Researcher: What is the starting design, and how does it sit?

The target, an NADH:ubiquinone oxidoreductase 30kDa subunit domain-containing protein from the TACK group: MVEEYPKLAETLKNELKEALLGYEHIAEKKAFVALVDRGSLIKALELLNKISGGEVHLTSINGADLGEREMELTYFIWLLPQKIRVLVKTRLPKDDLKIQSAVKVMPAAILYEREVHEMLGVVFEGHPRLERLFLPEDWPEGVYPLRRD

The 63-residue starting minibinder: GFIDKYIAKKFIKLFEDNSEGLDKEEKEDLLDLIKDHFSEVYPDYLPLVSEVYKFIKKLIRKQ

A model of the two together, with the target as the first chain:
């Protein structure tokens, strides 16, 4: 088990290559931030599952409207053996809000993806039941409360 | 409103779900990480994020 952040960064670079668009180690918060191309998001999560020996928790998926042409998703991940928090970030163009569902890799994603879908309109391809979760029943169709446009 | 309550609940739940087994200093580090993330993700709700941060920080310091 590796506690060193440089070894995590090296593993991600070697396996993701150009799909790893950037990363940052925030030492004072024991956190690692990785920006990953959306087409490789599932590969990144699979790699974290492997690195942790299967002892990984996905504790949130947060979506953000970046204001211009992109949405950003953040997968908040806890690697139990390493005691490292990994924020895997990916960006979606607003004219194509699609990404592969993470449910098959990290089943905890199932409700988080419904939440992001209803709040921002992101489509998680392969999700078994992409329906509303939190919005009131009378909330208008096509109105996404966390969008900035 | 609804969105404020949603953001506050999500902040609190994320802290609770990640804080098991942490000592006081580790909880403060987690709280700072979540606050910075929410400030980036929800830039239109910075006063709310600050309020939730301060509330949880007081709870940690009373332990």
């Amino acid at each position: 088990m590796v506690e060193e952040y440089p070894k995590l960064a090296e593993t991600l670079k070697n396996e993701l290559k150009e799909a790893l668009l950037g990363y940052e180690h925030i030492a004072e918060k024991k956190a690692f931030v990785a920006l990953v191309d959306r087409g490789s998001l599932i590969k990144a999560l699979e790699l974290l599952n492997k690195i942790s020996g299967g002892e990984v928790h996905l504790t949130s998926i947060n979506g953000a409207d970046l204001g211009e042409r992109e949405m950003e998703l953040t997968y908040f991940i806890w690697l139990l053996p390493q005691k490292i928090r990994v924020l895997v970030k990916t960006r979606l163009p607003k004219d194509d809000l699609k990404i592969q569902s993470a449910v098959k890799v990290m089943p905890a994603a199932i409700l988080y993806e419904r939440e992001v879908h209803e709040m921002l309109g992101v489509v998680f391809e392969g999700h078994p039941r992409l329906e509303r979760l939190f919005l009131p029943e009378d909330w208008p169709e096509g109105v996404y409360p966390l969008r900035r446009d | 409103g609804f969105i404020d309550k949603y953001i506050a609940k999500k902040f609190i739940k994320l802290f609770e779900d990640n804080s098991e087994g942490l000592d006081k200093e580790e909880k403060e580090d987690l709280l700072d990480l979540i606050k910075d993330h929410f400030s980036e993700v929800y830039p239109d709700y910075l006063p709310l994020v600050s309020e939730v941060y301060k509330f949880i920080k007081k709870l940690i310091r009373k332990q």

Modeller: All structures and binding changes here are computed, and none is confirmed by measurement. Two binder helices lie against the target. The first runs from target Pro136 and Met119 past Glu115 to Thr59. The second crosses the target's strands near Lys29, Thr74 and Arg85, and the following loop reaches target Leu146 and Arg148.

Researcher: Would Tyr6Phe/Leu33Glu help or hurt the interaction?

Modeller: Hurt, by prediction. In the first helix, Phe6 lacks the hydroxyl that hydrogen-bonds to target Glu115. In the second, Glu33 trades packing on target Lys29, Ala31 and Arg85 for a salt bridge to Arg85. Either loss could be responsible.

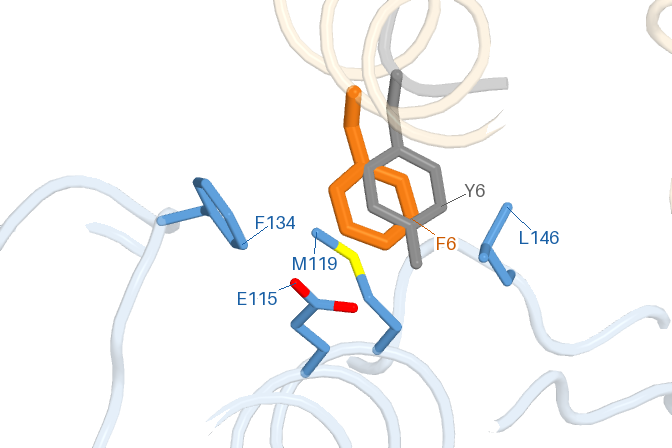
Tyr6Phe near target Glu115, Met119, Phe134 and Leu146, with the old side chain gray, the new orange and target residues blue. Throughout, dashed lines are the polar contacts of just the one model drawn; the text counts only contacts that most of the models share.

Researcher: What does Phe2Tyr/Phe38His do to affinity?

Modeller: It lowers predicted affinity. Tyr2 hydrogen-bonds to the backbone of target Phe134 but leaves Met119. Binder position 38, in the second helix, only grazes target Asn62 either way. The contacts don't settle which substitution matters.

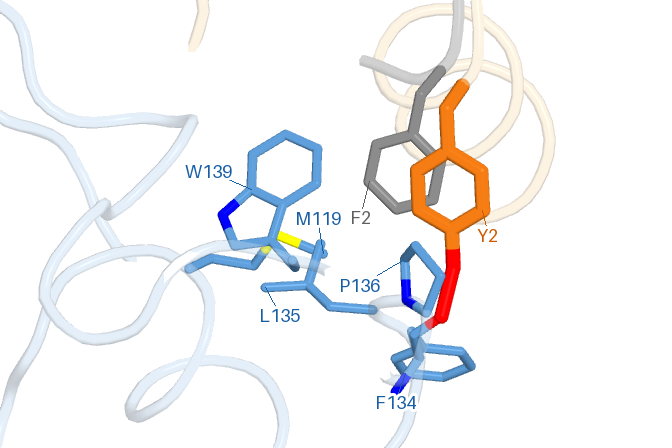
Phe2Tyr near target Met119, Phe134, Leu135 and Pro136.

Researcher: Does Lys10Leu/Tyr42His leave binding unchanged?

Modeller: No, predicted binding goes down. The binder's Lys10 hydrogen-bonds to target Ser60 and pairs with Glu115, and leucine can do neither. His42, in the loop, also loses tyrosine's packing on target Leu146.

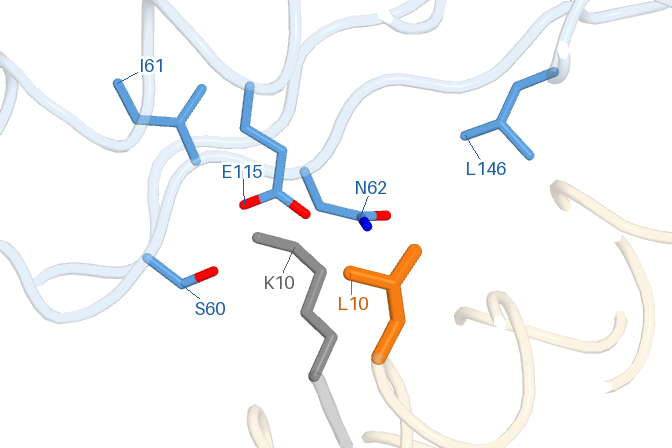
Lys10Leu near target Ser60, Asn62 and Glu115.

Researcher: Explain what Leu33Met/Tyr42Ser does to binding.

Modeller: It severely impairs predicted binding, leaving no reliable placement. Serine is probably too short to reach target Leu146, and flexible methionine may fit less snugly against target Ala31, but these are inferences.

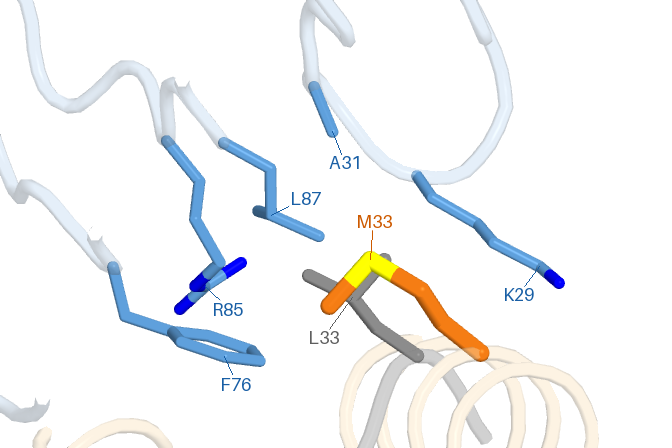
Leu33Met near target Lys29, Ala31 and Arg85.

Researcher: Would Lys10Arg/Leu14Lys help or hurt?

Modeller: Hurt badly, the prediction says, and the binding arrangement becomes uncertain. Arginine keeps the charge but is bulkier, while Lys14 puts a charge where the binder's leucine rests on target Thr59 and Phe76. Either might disrupt the first helix's fit.

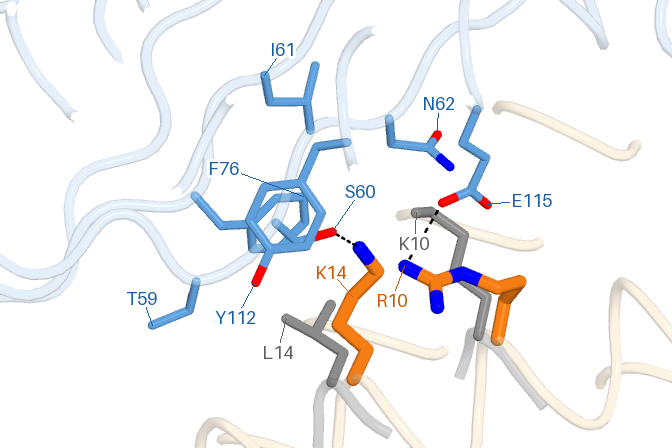
Lys10Arg/Leu14Lys near target Thr59, Ser60, Phe76 and Glu115.

Researcher: What does Glu40Asn/Val41Asn do to affinity?

Modeller: It raises predicted affinity. The binder's Glu40 sits near the like-charged target Glu72, whereas neutral Asn40 makes no lasting contact. Asn41 keeps valine's packing on target Ala64 and adds a hydrogen bond to Glu72. Relieved repulsion and the new bond may both contribute, and both substitutions enter the parent sequence.

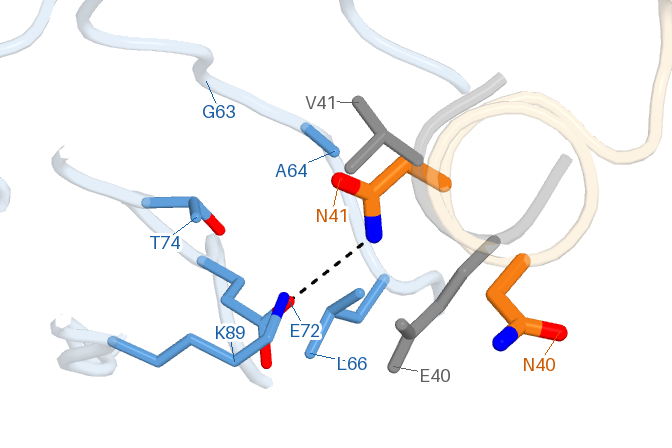
Glu40Asn/Val41Asn near target Ala64 and Glu72.

Researcher: Does Ile7Thr/Leu22Phe leave binding unchanged?

Modeller: No, predicted binding falls sharply, with no dependable pose. The binder's Ile7 only brushes target Leu146, and Leu22, between the helices, only brushes target Arg85. Such light contacts don't explain the drop; the binder's own packing may suffer.

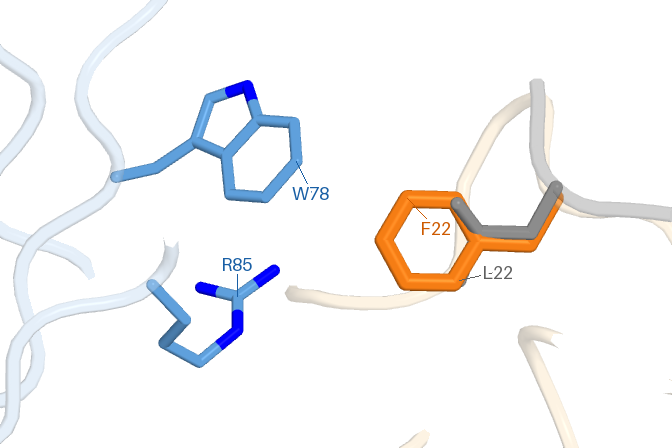
Leu22Phe near target Trp78 and Arg85.

Researcher: Explain what His37Leu/Asn41Leu does.

Modeller: It impairs modelled binding. Leu37 still packs on target Thr74 and Phe76 but loses histidine's hydrogen bonds to Asn62 and Lys89. Leu41 packs on target Asn62 and Ala64 but loses the bond to Glu72. Nonpolar contact apparently cannot replace polar pairing here.

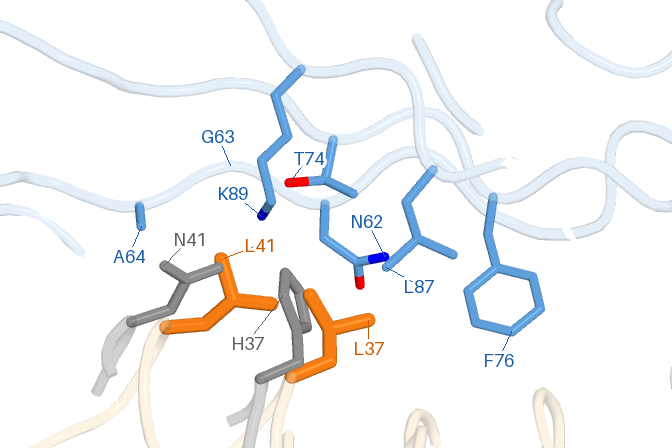
His37Leu/Asn41Leu near target Asn62, Ala64, Phe76 and Lys89.

Researcher: Would Leu14Tyr help or hurt?

Modeller: It is predicted to hurt greatly. Tyrosine gains hydrogen bonds to target Ser60 and Asn62 but abandons leucine's packing on Phe76. This substitution comes alone, so the site seems to prefer a compact hydrophobic side chain to extra hydrogen bonds.

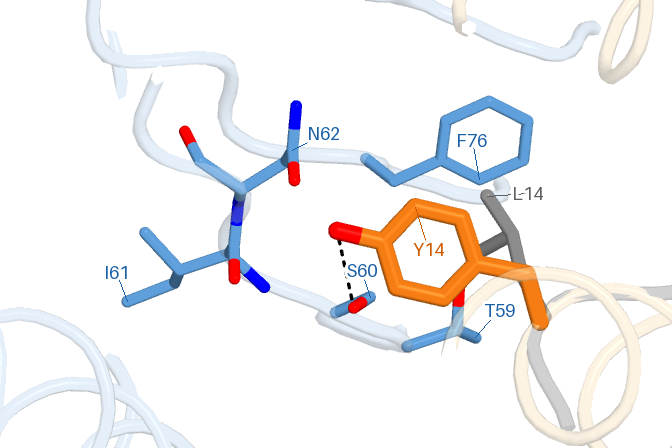
Leu14Tyr near target Ser60, Asn62 and Phe76.

Researcher: What does Leu33Arg/Phe38Tyr do to affinity?

Modeller: It lowers predicted affinity steeply, and no convincing complex emerges. The binder's Leu33 packs on target Ala31 and Leu87, close to Lys29 and Arg85, plausibly a poor place for a long positive side chain. Tyr38, replacing a residue that skims target Asn62, may also contribute.

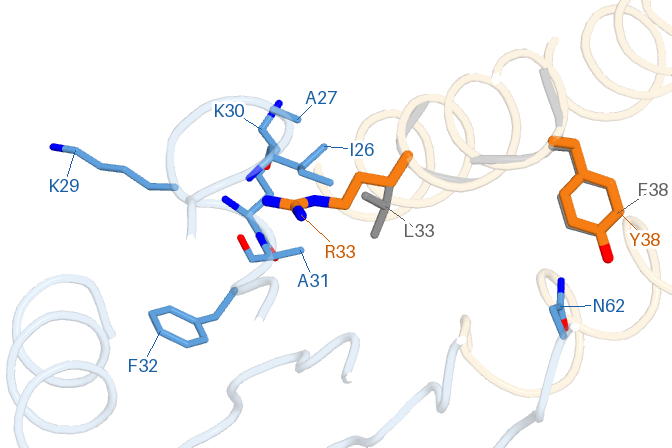
Leu33Arg/Phe38Tyr laid onto the parent's pose, near target Lys29, Ala31 and Asn62.

Researcher: Does His37Glu leave binding unchanged?

Modeller: No, predicted binding goes up. Glutamate gives up the hydrogen bond to target Asn62 but forms a salt bridge with Lys89 while packing on Phe76 and Leu87. It probably suits this spot by offering both a nonpolar stem and a complementary charge. Glu37 joins the parent sequence.

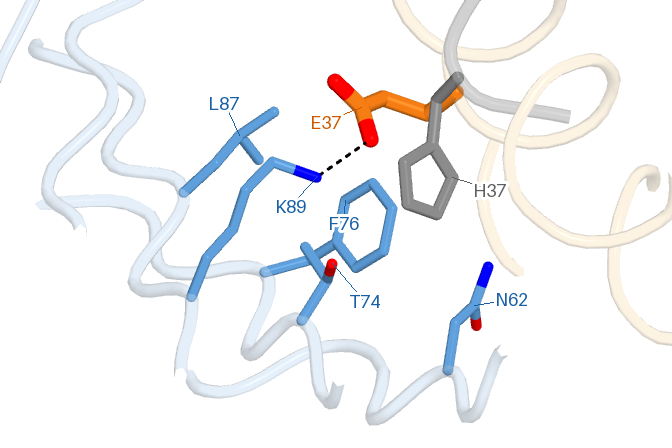
His37Glu near target Phe76, Leu87 and Lys89.

Researcher: Explain what Ile3Ala/Asn18Ser does.

Modeller: It enhances predicted binding. Ala3 largely withdraws from target Pro145, and the binder's Phe2 now packs there and on Met119. Ser18, at the helix's other end, keeps the hydrogen bond to target Thr59 and the backbone bond to Arg85, though it loses asparagine's other bond to Arg85. Smaller side chains may let the helix settle better. Both are carried forward, with the credit undivided.

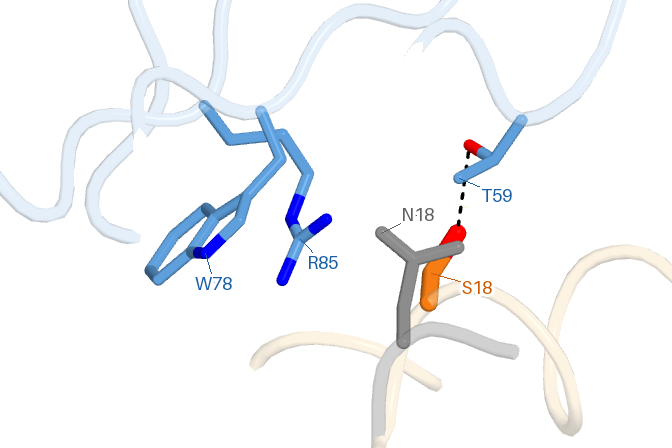
Asn18Ser near target Thr59, Trp78 and Arg85.

Researcher: Would Tyr42Met/Asp44Tyr help or hurt?

Modeller: Hurt, according to the prediction. The binder's loop loses Tyr42's hydrogen bond to the backbone of target Gly63 and Asp44's salt bridge to target Arg148. Neither replacement finds a steady partner, which likely loosens this edge.

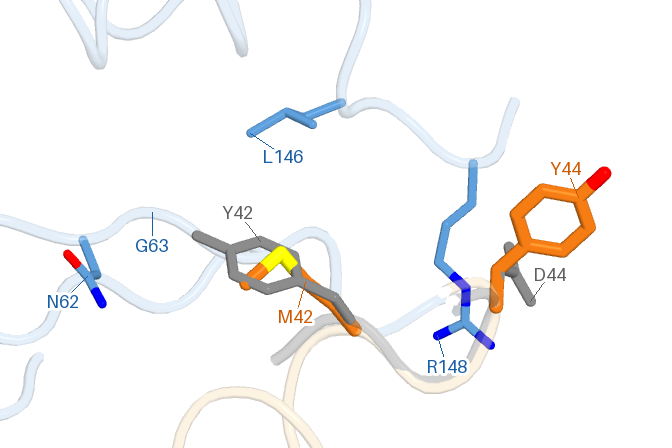
Tyr42Met/Asp44Tyr near target Gly63 and Arg148.

Researcher: What does Leu30Val do to affinity?

Modeller: Nothing meaningful; predicted affinity holds steady. Leucine in the second helix packs on target Arg85, which the shorter valine hardly reaches, so that contact seems dispensable. The parent sequence keeps leucine.

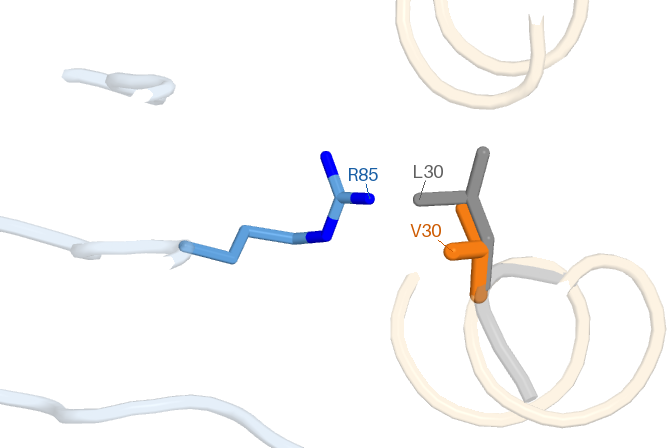
Leu30Val beside target Arg85.

Researcher: Does Lys10Phe/Glu26Arg leave binding unchanged?

Modeller: No, predicted binding drops a long way. Phe10 still packs on target Asn62 but loses the Glu115 salt bridge and the hydrogen bonds to Ser60 and the Ile61 backbone. Arg26, in the second helix, also brings a positive charge against target Lys30. Both look unfavorable.

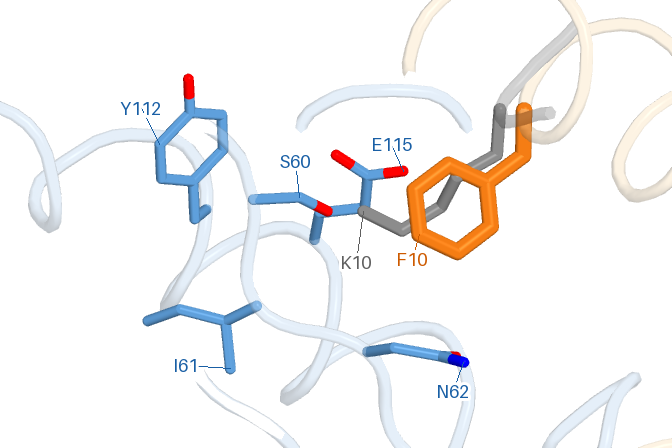
Lys10Phe near target Ser60, Ile61, Asn62 and Glu115.

Researcher: Explain what Ser18Val/Asp32Trp does.

Modeller: It impairs computed binding. Val18 packs on target Thr59 and Trp78 but loses the hydrogen bonds to Thr59 and Arg85. Trp32 packs on target Lys29 as aspartate does, but without the opposite charge. Lost polar pairing is a plausible cause.

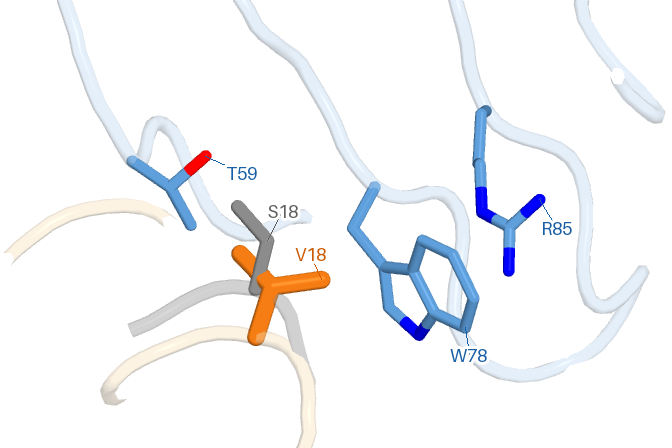
Ser18Val near target Thr59, Trp78 and Arg85.

Researcher: Would Phe2Tyr alone help or hurt?

Modeller: Neither, really, in the prediction. Tyrosine stays on target Leu135, Pro136 and Trp139 while leaving Met119, Phe134 and Pro145, so the parent sequence keeps phenylalanine. This tolerance points toward Phe38His in the earlier paired step, although the parent there differs.

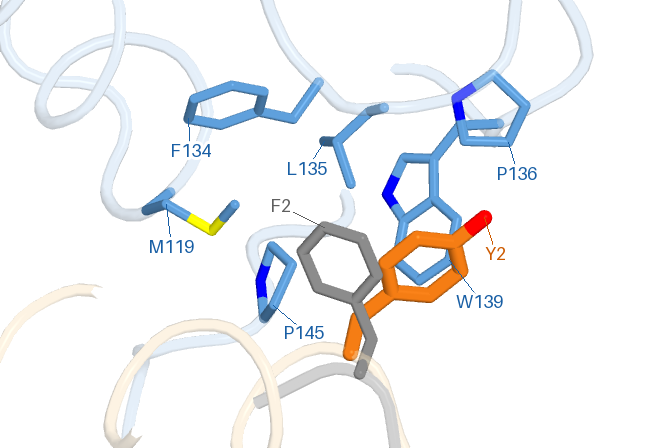
Phe2Tyr near target Met119, Leu135, Pro136 and Trp139.

Researcher: Which design comes out best overall?

Modeller: The one carrying Ile3Ala/Asn18Ser/His37Glu/Glu40Asn/Val41Asn. It is predicted to bind far better than the start, with a confidently modelled interface.

Its sequence: GFADKYIAKKFIKLFEDSSEGLDKEEKEDLLDLIKDEFSNNYPDYLPLVSEVYKFIKKLIRKQ

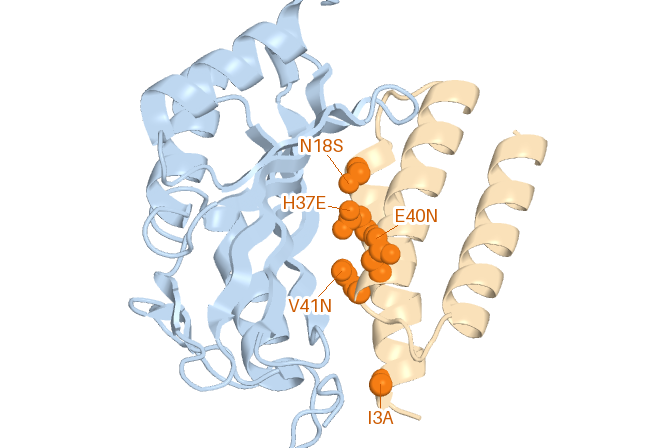
The whole final complex, with the target pale blue, the binder pale orange and side chains that differ from the start as orange spheres.

Researcher: What does this target want from a binder?

Modeller: The predictions favor an aromatic ring at binder position 2, on the target's hydrophobic patch around Leu135, Pro136 and Trp139, and leucines at 14 and 33, against target Phe76 and Ala31 respectively. They favor Tyr6 and Lys10 facing target Glu115, Glu37 facing target Lys89, and a small polar residue at 18 beside target Thr59. Small Ala3 and neutral Asn40 and Asn41 also fit, though Asn41's bond to target Glu72 is absent from the final model. In the binder's loop, Tyr42 and Asp44 hold target Gly63 and Arg148.

They disfavor bulk or charge at binder position 14, charge at 33, hydrophobic replacements for the polar anchors, and like charges near target Glu72 or Lys30. Only the preferences at 2, 14 and 37, and the tolerance at 30, rest on single substitutions; the others are inferred from pairs.